Substitutions in a minibinder against an Lrp/AsnC family transcriptional regulator

Target, an Lrp/AsnC family transcriptional regulator: MVNGYILVKTSAGTALRVLGEIKKIEQVTKACAVAGLYDIIVEFSVERVEDTAKLIVDKIHAIEGVTDTQTFICVSS

Starting binder: SSPAERIARAIVRALREEYEDYPSIVMERESPNTFRVTMRLRRDPNIVDILDITIMDNPETNEFLITMRVRRERVSQ

Structure prediction before any mutation:
Amino acid sequence: MVNGYILVKTSAGTALRVLGEIKKIEQVTKACAVAGLYDIIVEFSVERVEDTAKLIVDKIHAIEGVTDTQTFICVSS
Amino acid sequence: SSPAERIARAIVRALREEYEDYPSIVMERESPNTFRVTMRLRRDPNIVDILDITIMDNPETNEFLITMRVRRERVSQ
């Protein structure tokens, strides 16, 4: 299992709707609206690292209002 | 091959399986321990999403860092 965090920036006025849509995604374990440079912090869990890229492109960025994301995964051997 | 290279190749394979109609996926070695994967995804005639993934080995530990950024750009008409 691979766990990580996605920082999401949204269009003006869309953050709460986008948050609601993000919470419906199976791989999302937590999500909350935040104040700052980004609008939403997402915690996620996927089976493989390559599944993270598909989650972001297929599910997160498919939501109308999402404009920018940045994801962090730190893996140790 | 290095863990960073194997992860980068797995990501490229997964993206190509999902996005067969998007041939703009590029994998590059930035340095001996850093790989970069980029993809341009056209959402409509005026909007392009740019995926930028960096996989970097930490040469002092057996850890590596994966960052993924997706940003949305408006293309001039």

All structures described here, and all gains, losses and ties in binding, were computed rather than measured.

Trial 1. The predicted effect of E63N on target engagement was negligible relative to the parent, the best design so far. On binder strand 4, E63 had only grazed target V75 and S76, whereas the shorter, neutral asparagine lay against target C74 and hydrogen-bonded to S76. Binder I11 and L15 also gained contacts, but binder Y19 and R43 lost theirs with target V57. The gains and losses may have cancelled, and the substitution was not kept.

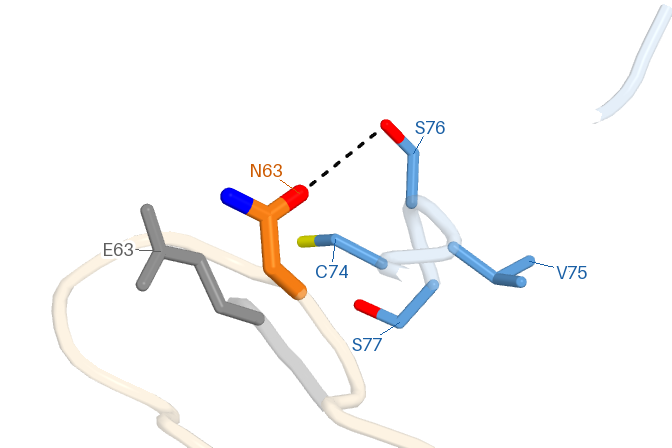
E63N with target C74, V75, S76 and S77, showing the old side chain in gray, the new one in orange and target residues in blue. These views use one predicted model apiece and draw its polar contacts as dashes; the text counts only contacts that most of the models share.

Trial 2. The I11N variant was predicted to bind about as strongly as the parent. I11, on binder helix 1, had rested against V49 and E50 of a target helix. Asparagine retained only the E50 contact, and binder Y19 came away from target V57. A polar side chain of similar size thus seemed tolerable here, though it offered no advantage, and I11 stayed.

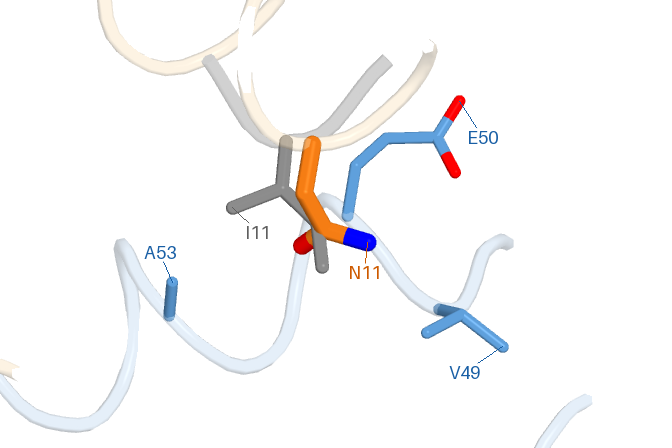
I11N beside target V49, E50 and A53.

Trial 3. Next came R69S, which left modelled binding about where it was. R69 on binder strand 4 had formed a salt bridge with target D68, while the small, uncharged serine merely brushed target T69 and Q70. Binder R43 and R72 lost hydrogen bonds to the target backbone, and binder L15 settled against target A53, K54 and V57. Either the salt bridge contributed little or the new packing made up for it. The parent was unchanged.

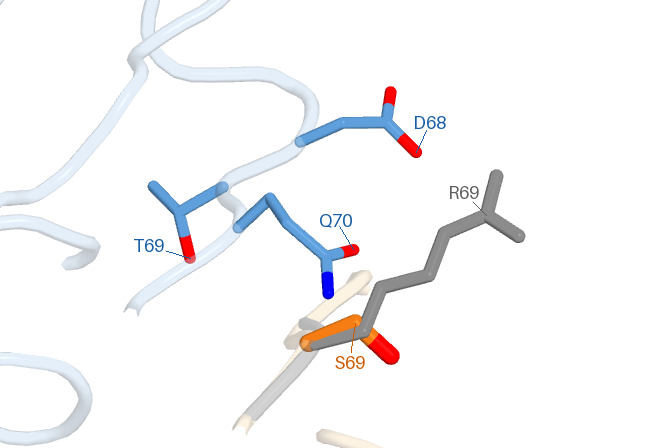
R69S with target D68, T69 and Q70.

Trial 4. Predicted affinity for M68D showed a large decline from the parent. M68 had joined binder strand 4 to target T71 through backbone hydrogen bonding, while its side chain nestled against T52, A53 and I56 of the target helix. The aspartate variant could not be placed reliably on the target, so its contacts were unknown. The likely cost was putting a short, charged group, which prefers water, where a long nonpolar one had fitted. M68 was retained.

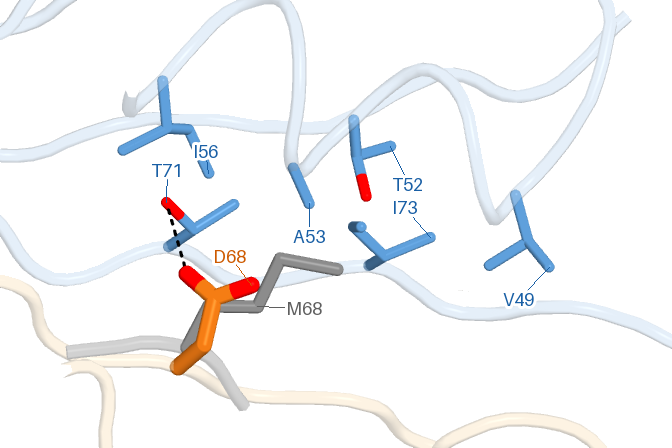
M68D among target V49, T52, A53, I56, T71 and I73.

Trial 5. The computed effect of I66N was to reduce target engagement relative to the parent. I66, on the same face of binder strand 4 as M68, had touched target V49 with its side chain and paired with target I73 through its backbone. No dependable bound arrangement emerged with asparagine. The old contacts suggested that a polar amide was a poor partner for this nonpolar patch, and the substitution was dropped.

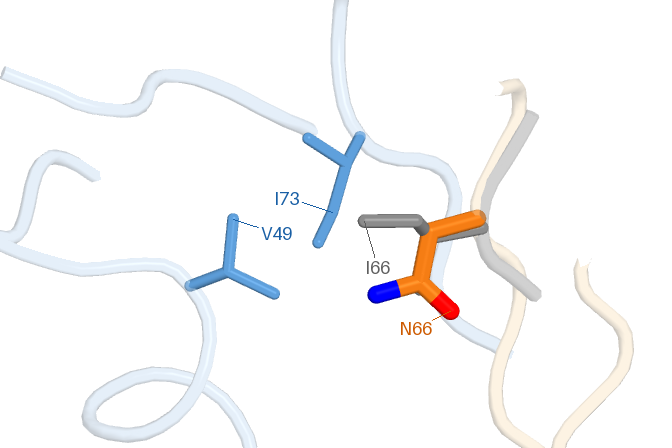
I66N with target V49 and I73.

Trial 6. The I66A variant was expected to bind less strongly than the parent. Alanine preserved the backbone pairing with target I73 and packed against that residue, but no longer reached target V49. Elsewhere, binder R43 and R72 lost hydrogen bonds, while the gains included a salt bridge from binder E18 to target K54. Together with I66N, this suggested that the position needed nonpolar bulk as well as a paired backbone. I66 remained.

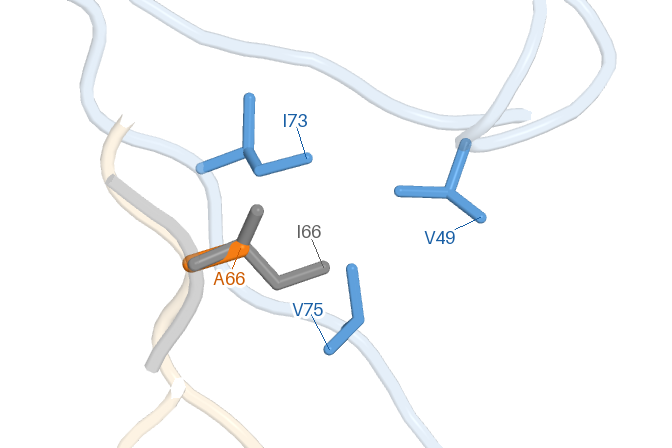
I66A with target V49, I73 and V75.

Trial 7. R43F followed, and tended to leave predicted binding alone. From a binder loop, R43 had donated a hydrogen bond to the backbone of target V57. The phenylalanine ring cannot do that and found no lasting contact, and binder Y19 also lost its hold on target D58. Binder L15 gained a contact with target A53. The lost loop interactions appeared dispensable, but the parent stood.

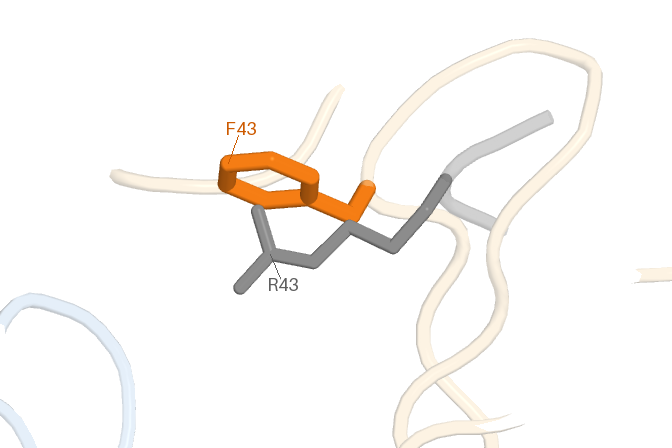
R43F, with the old binder laid onto the new pose and no target residue near enough to draw.

Trial 8. Modelled affinity for L65Y showed no real departure from the parent. L65 lay on binder strand 4 but only skimmed target I73, and the larger tyrosine made no consistent contact. Binder E18 also stopped packing against target K54. Side chains alternate between the faces of a strand, so this one probably pointed away from the patch used by binder I66. The tyrosine was not adopted.

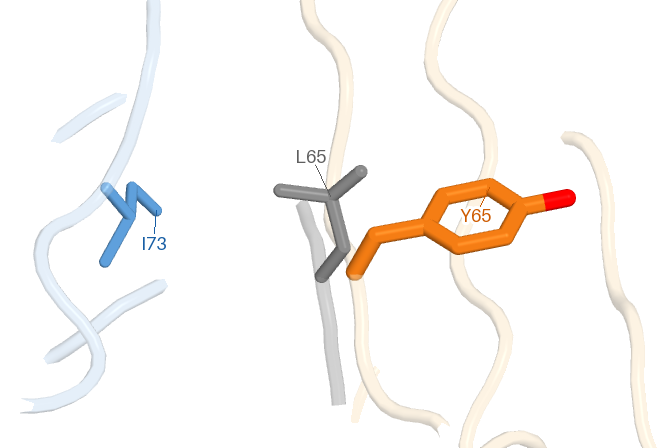
L65Y near target I73.

Trial 9. The effect of I11A on predicted engagement was a reduction relative to the parent. Isoleucine had linked binder helix 1 to target V49 and E50, and with alanine the binder's placement was too uncertain for contacts to be read. Since asparagine had been tolerated here, lost side-chain size was a more plausible explanation than lost hydrophobicity. The parent kept I11.

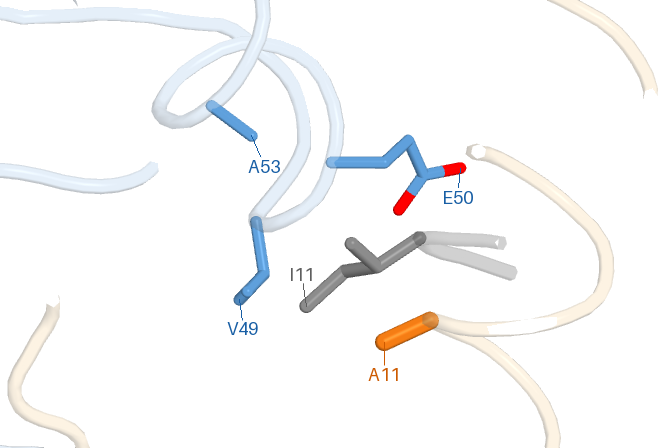
I11A beside target V49, E50 and A53.

Trial 10. The F64T variant was predicted to bind more strongly than the parent. At this position on binder strand 4, both residues paired with the backbone of target V75 and packed against it, so the local contacts did not explain the gain. Farther away, binder L15 closed onto target A53, K54 and V57, while binder Y19 lost packing with target V57 and D58 and binder R43 lost its hydrogen bond. Threonine is beta-branched and favors extended backbones, so it may have steadied the pairing strand. F64T was carried forward.

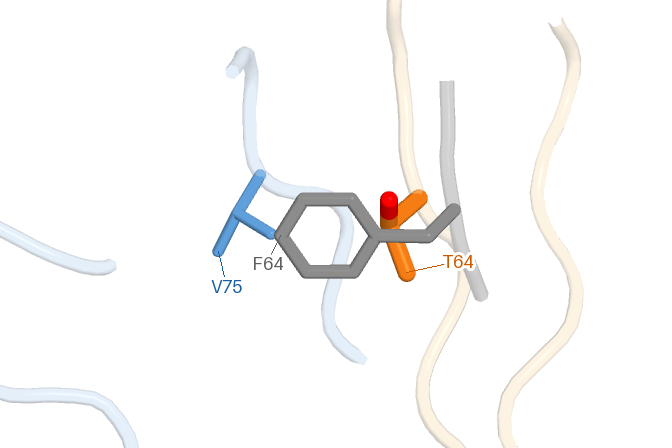
F64T against target V75.

Trial 11. On the F64T parent came V70M, which improved modelled binding. V70 on binder strand 4 had contacted target I56 and H61 and paired with the backbone of target T69. Methionine preserved that packing and pairing and also reached target V57. Its longer, flexible side chain plausibly covered more of the target helix's nonpolar surface, outweighing the loss of a backbone hydrogen bond to target H61 and of a hydrogen bond from binder N62 to target S77. V70M joined F64T in the parent.

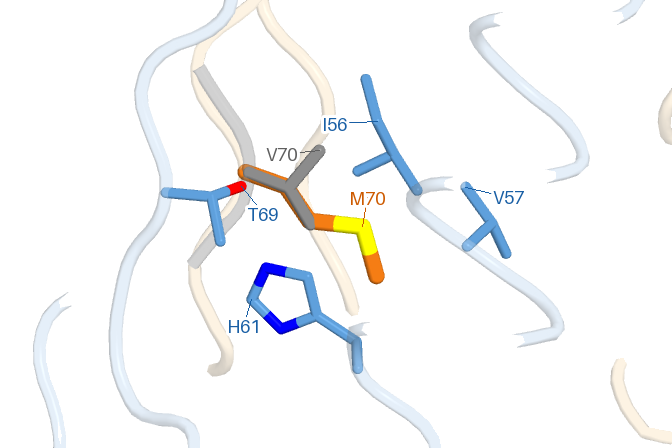
V70M with target I56, V57, H61 and T69.

Trial 12. Computed affinity for E18V stayed level with the parent. E18, in a binder loop, had lain against target D58, bringing negative charges close together. Valine removed that pairing and leaned on target K54 instead, although it had no charge to offer the lysine. Relieving the repulsion was apparently not enough to help, and the substitution was set aside.

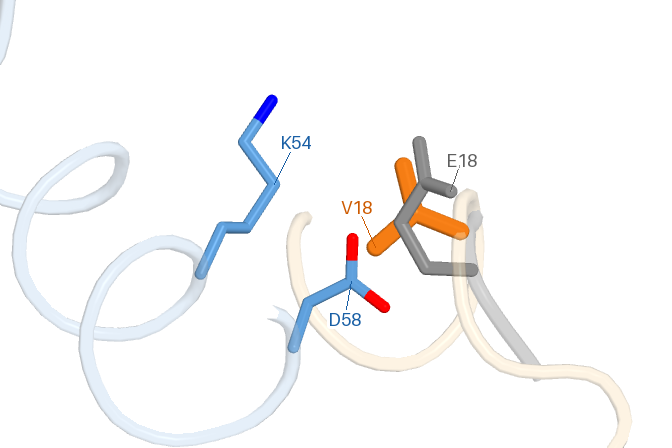
E18V with target K54 and D58.

Trial 13. With V26T, predicted target engagement was comparable to that of the parent. Neither valine nor threonine at this position on binder strand 1 made a persistent contact with the target. The two have similar branched shapes, and exchanging a methyl for a hydroxyl away from the interface presumably disturbed little. V26 stayed.

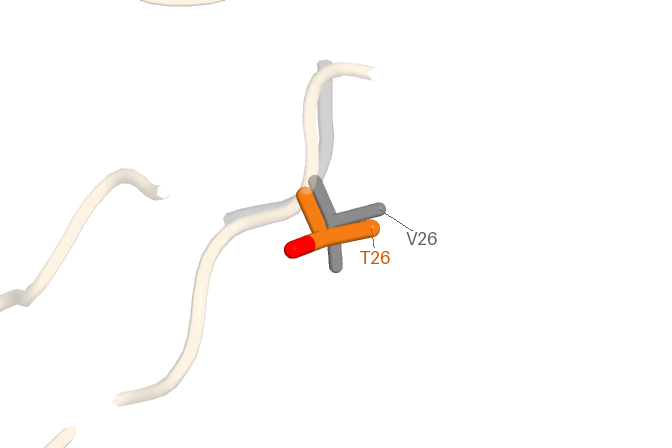
V26T, with no target residue close enough to be shown.

Trial 14. The I7L variant was expected to bind about as well as the parent. On binder helix 1, I7 had been at the edge of contact with target V49, and leucine packed against it more fully. However, binder I11, a turn along the helix, lost its contact with target A53. Packing seemed to have been redistributed without a net gain, and the leucine was not kept.

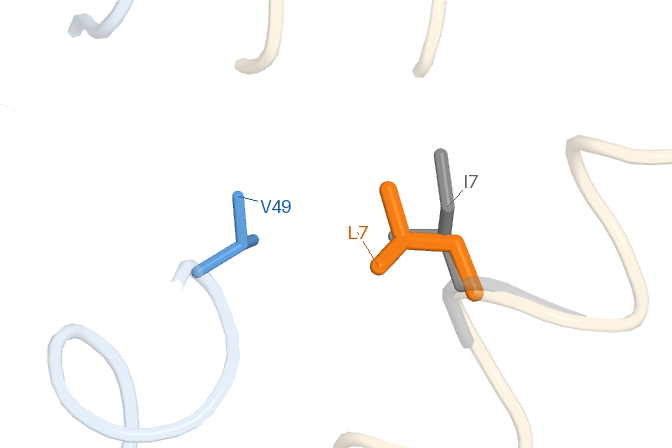
I7L near target V49.

Trial 15. Then came L51E, which made little difference to computed binding. L51 on binder strand 3 had only lightly met target A53, whereas glutamate lay against it. Binder Y19 and R43 gained polar interactions with target D58, and binder I66 reached target V75. In exchange, binder helix 1 lost some packing on target A53 and K54. These shifts may have offset one another, and the parent was left as it was.

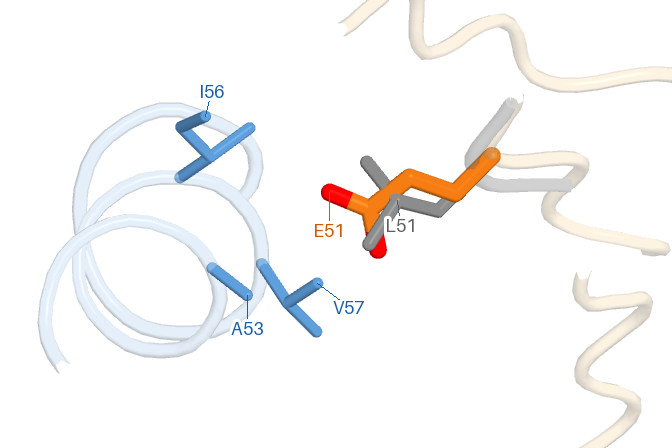
L51E with target A53, I56 and V57.

Trial 16. Predicted affinity for M39K fell far below that of the parent. M39 had extended from binder strand 2 onto target V57, but lysine made no stable contact with the target. Binder Y22 also lost its contact with V57, and a new backbone hydrogen bond from binder M70 to target H61 did not compensate. A charged group probably disrupted the nonpolar cluster around target V57, and might also have unsettled the binder's own core. M39 was retained.

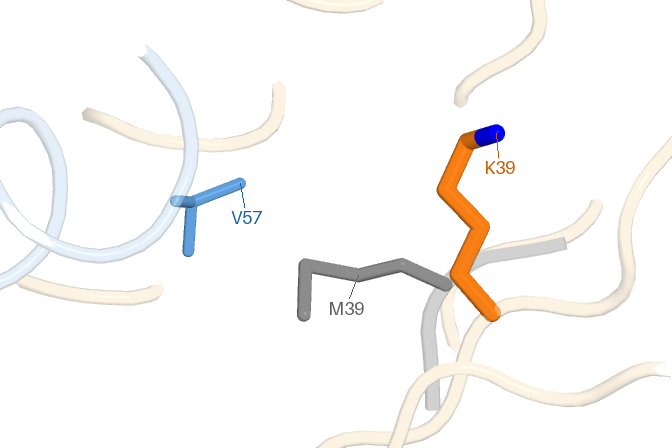
M39K near target V57.

Trial 17. The modelled effect of A14G was weaker target engagement than in the parent. The methyl group of A14, on binder helix 1, had fitted against target E50 and K54, which glycine scarcely reached. Binder I11 shifted from target E50 and A53 to V49, and binder I66 lost V49, although binder Y19 and M68 gained contacts. Glycine both removes packing surface and tends to destabilize helices, and either could have contributed. The substitution was discarded.

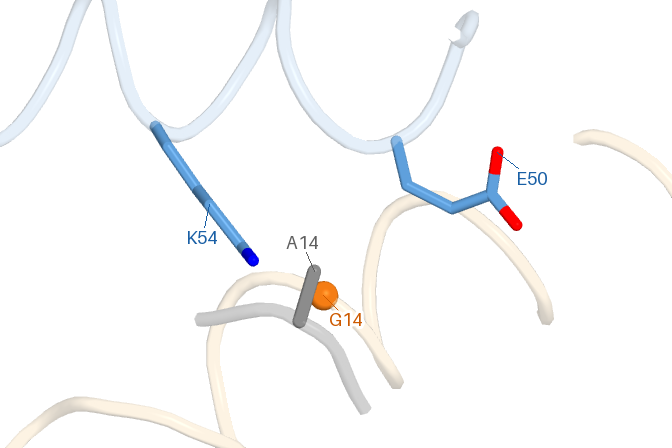
A14G beside target E50 and K54.

Trial 18. The E18D variant was predicted to bind more strongly than the parent. In the binder loop, glutamate had packed against the like-charged target D58. Aspartate, one methylene shorter, remained near that charge but gave up the packing and formed a salt bridge with target K54. Because valine had removed the repulsion without benefit, the gain more likely came from a well-placed attraction to the lysine. E18D was carried forward.

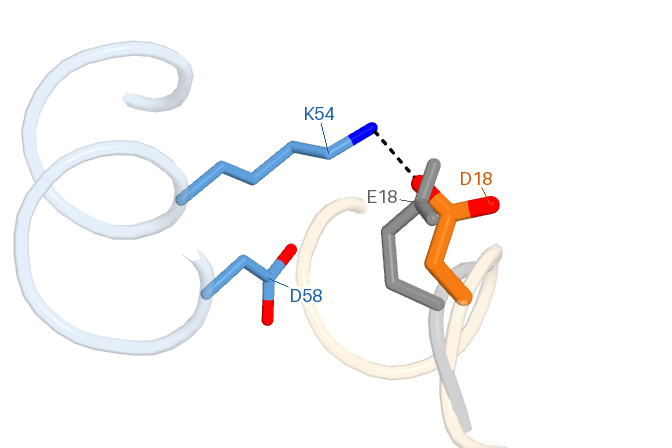
E18D with target K54 and D58.

Trial 19. N46S was tried on this parent, and left expected binding essentially unchanged. The position lay in a binder loop, where neither asparagine nor serine kept in touch with the target. An exchange of small polar residues outside the interface presumably had little to act on, and N46 remained.

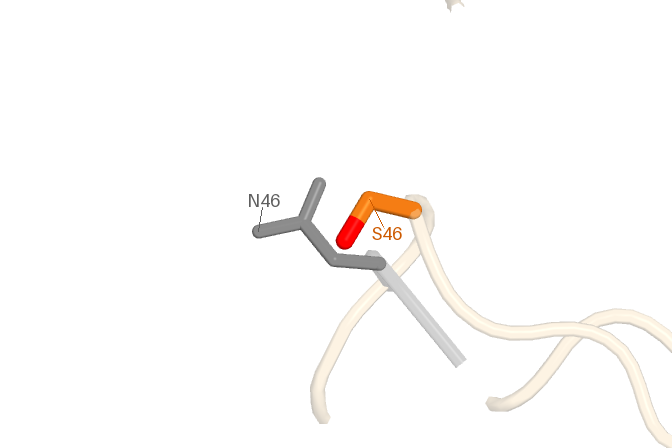
N46S, with no target residue within drawing distance.

The best design overall combined F64T, V70M and E18D. It was predicted to bind far better than the starting binder, and its interface was modelled with confidence.

Final binder: SSPAERIARAIVRALREDYEDYPSIVMERESPNTFRVTMRLRRDPNIVDILDITIMDNPETNETLITMRMRRERVSQ

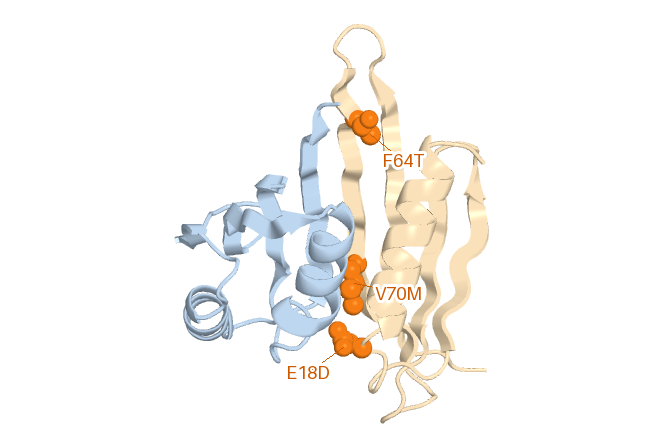
The whole final complex, with the target in pale blue, the binder in pale orange and the side chains that differ from the start as orange spheres.

The predictions favored a binder that paired a strand with the target's strand while covering the adjacent target helix. Binder N62, T64, I66, M68 and M70 made backbone hydrogen bonds with target S77, V75, I73, T71 and T69, respectively. Along that strand, the preferred side chains were threonine over phenylalanine at 64, a bulky nonpolar residue at 66 for target V49, and long nonpolar residues at 68 and 70 for the surface formed by target T52, A53, I56 and V57.

Over the target helix, the models favored nonpolar cover for target V57 from binder M39, accompanied by L15 and Y22, which were not themselves varied. Binder position 11 appeared to need more bulk than alanine, and position 14 did better with alanine than with glycine. At binder position 18, aspartate paired with target K54 was preferred to glutamate or valine.

The changes most strongly disfavored were charged residues in place of binder M68 or M39, followed by a polar or small residue at 66 and by trimming the side chains at 11 or 14. Substitutions tried at binder positions 7, 26, 43, 46, 51, 63, 65 and 69 made little predicted difference, even where they added or removed a hydrogen bond or salt bridge. Above all, the predictions favored keeping the paired strand and the nonpolar packing beside it intact.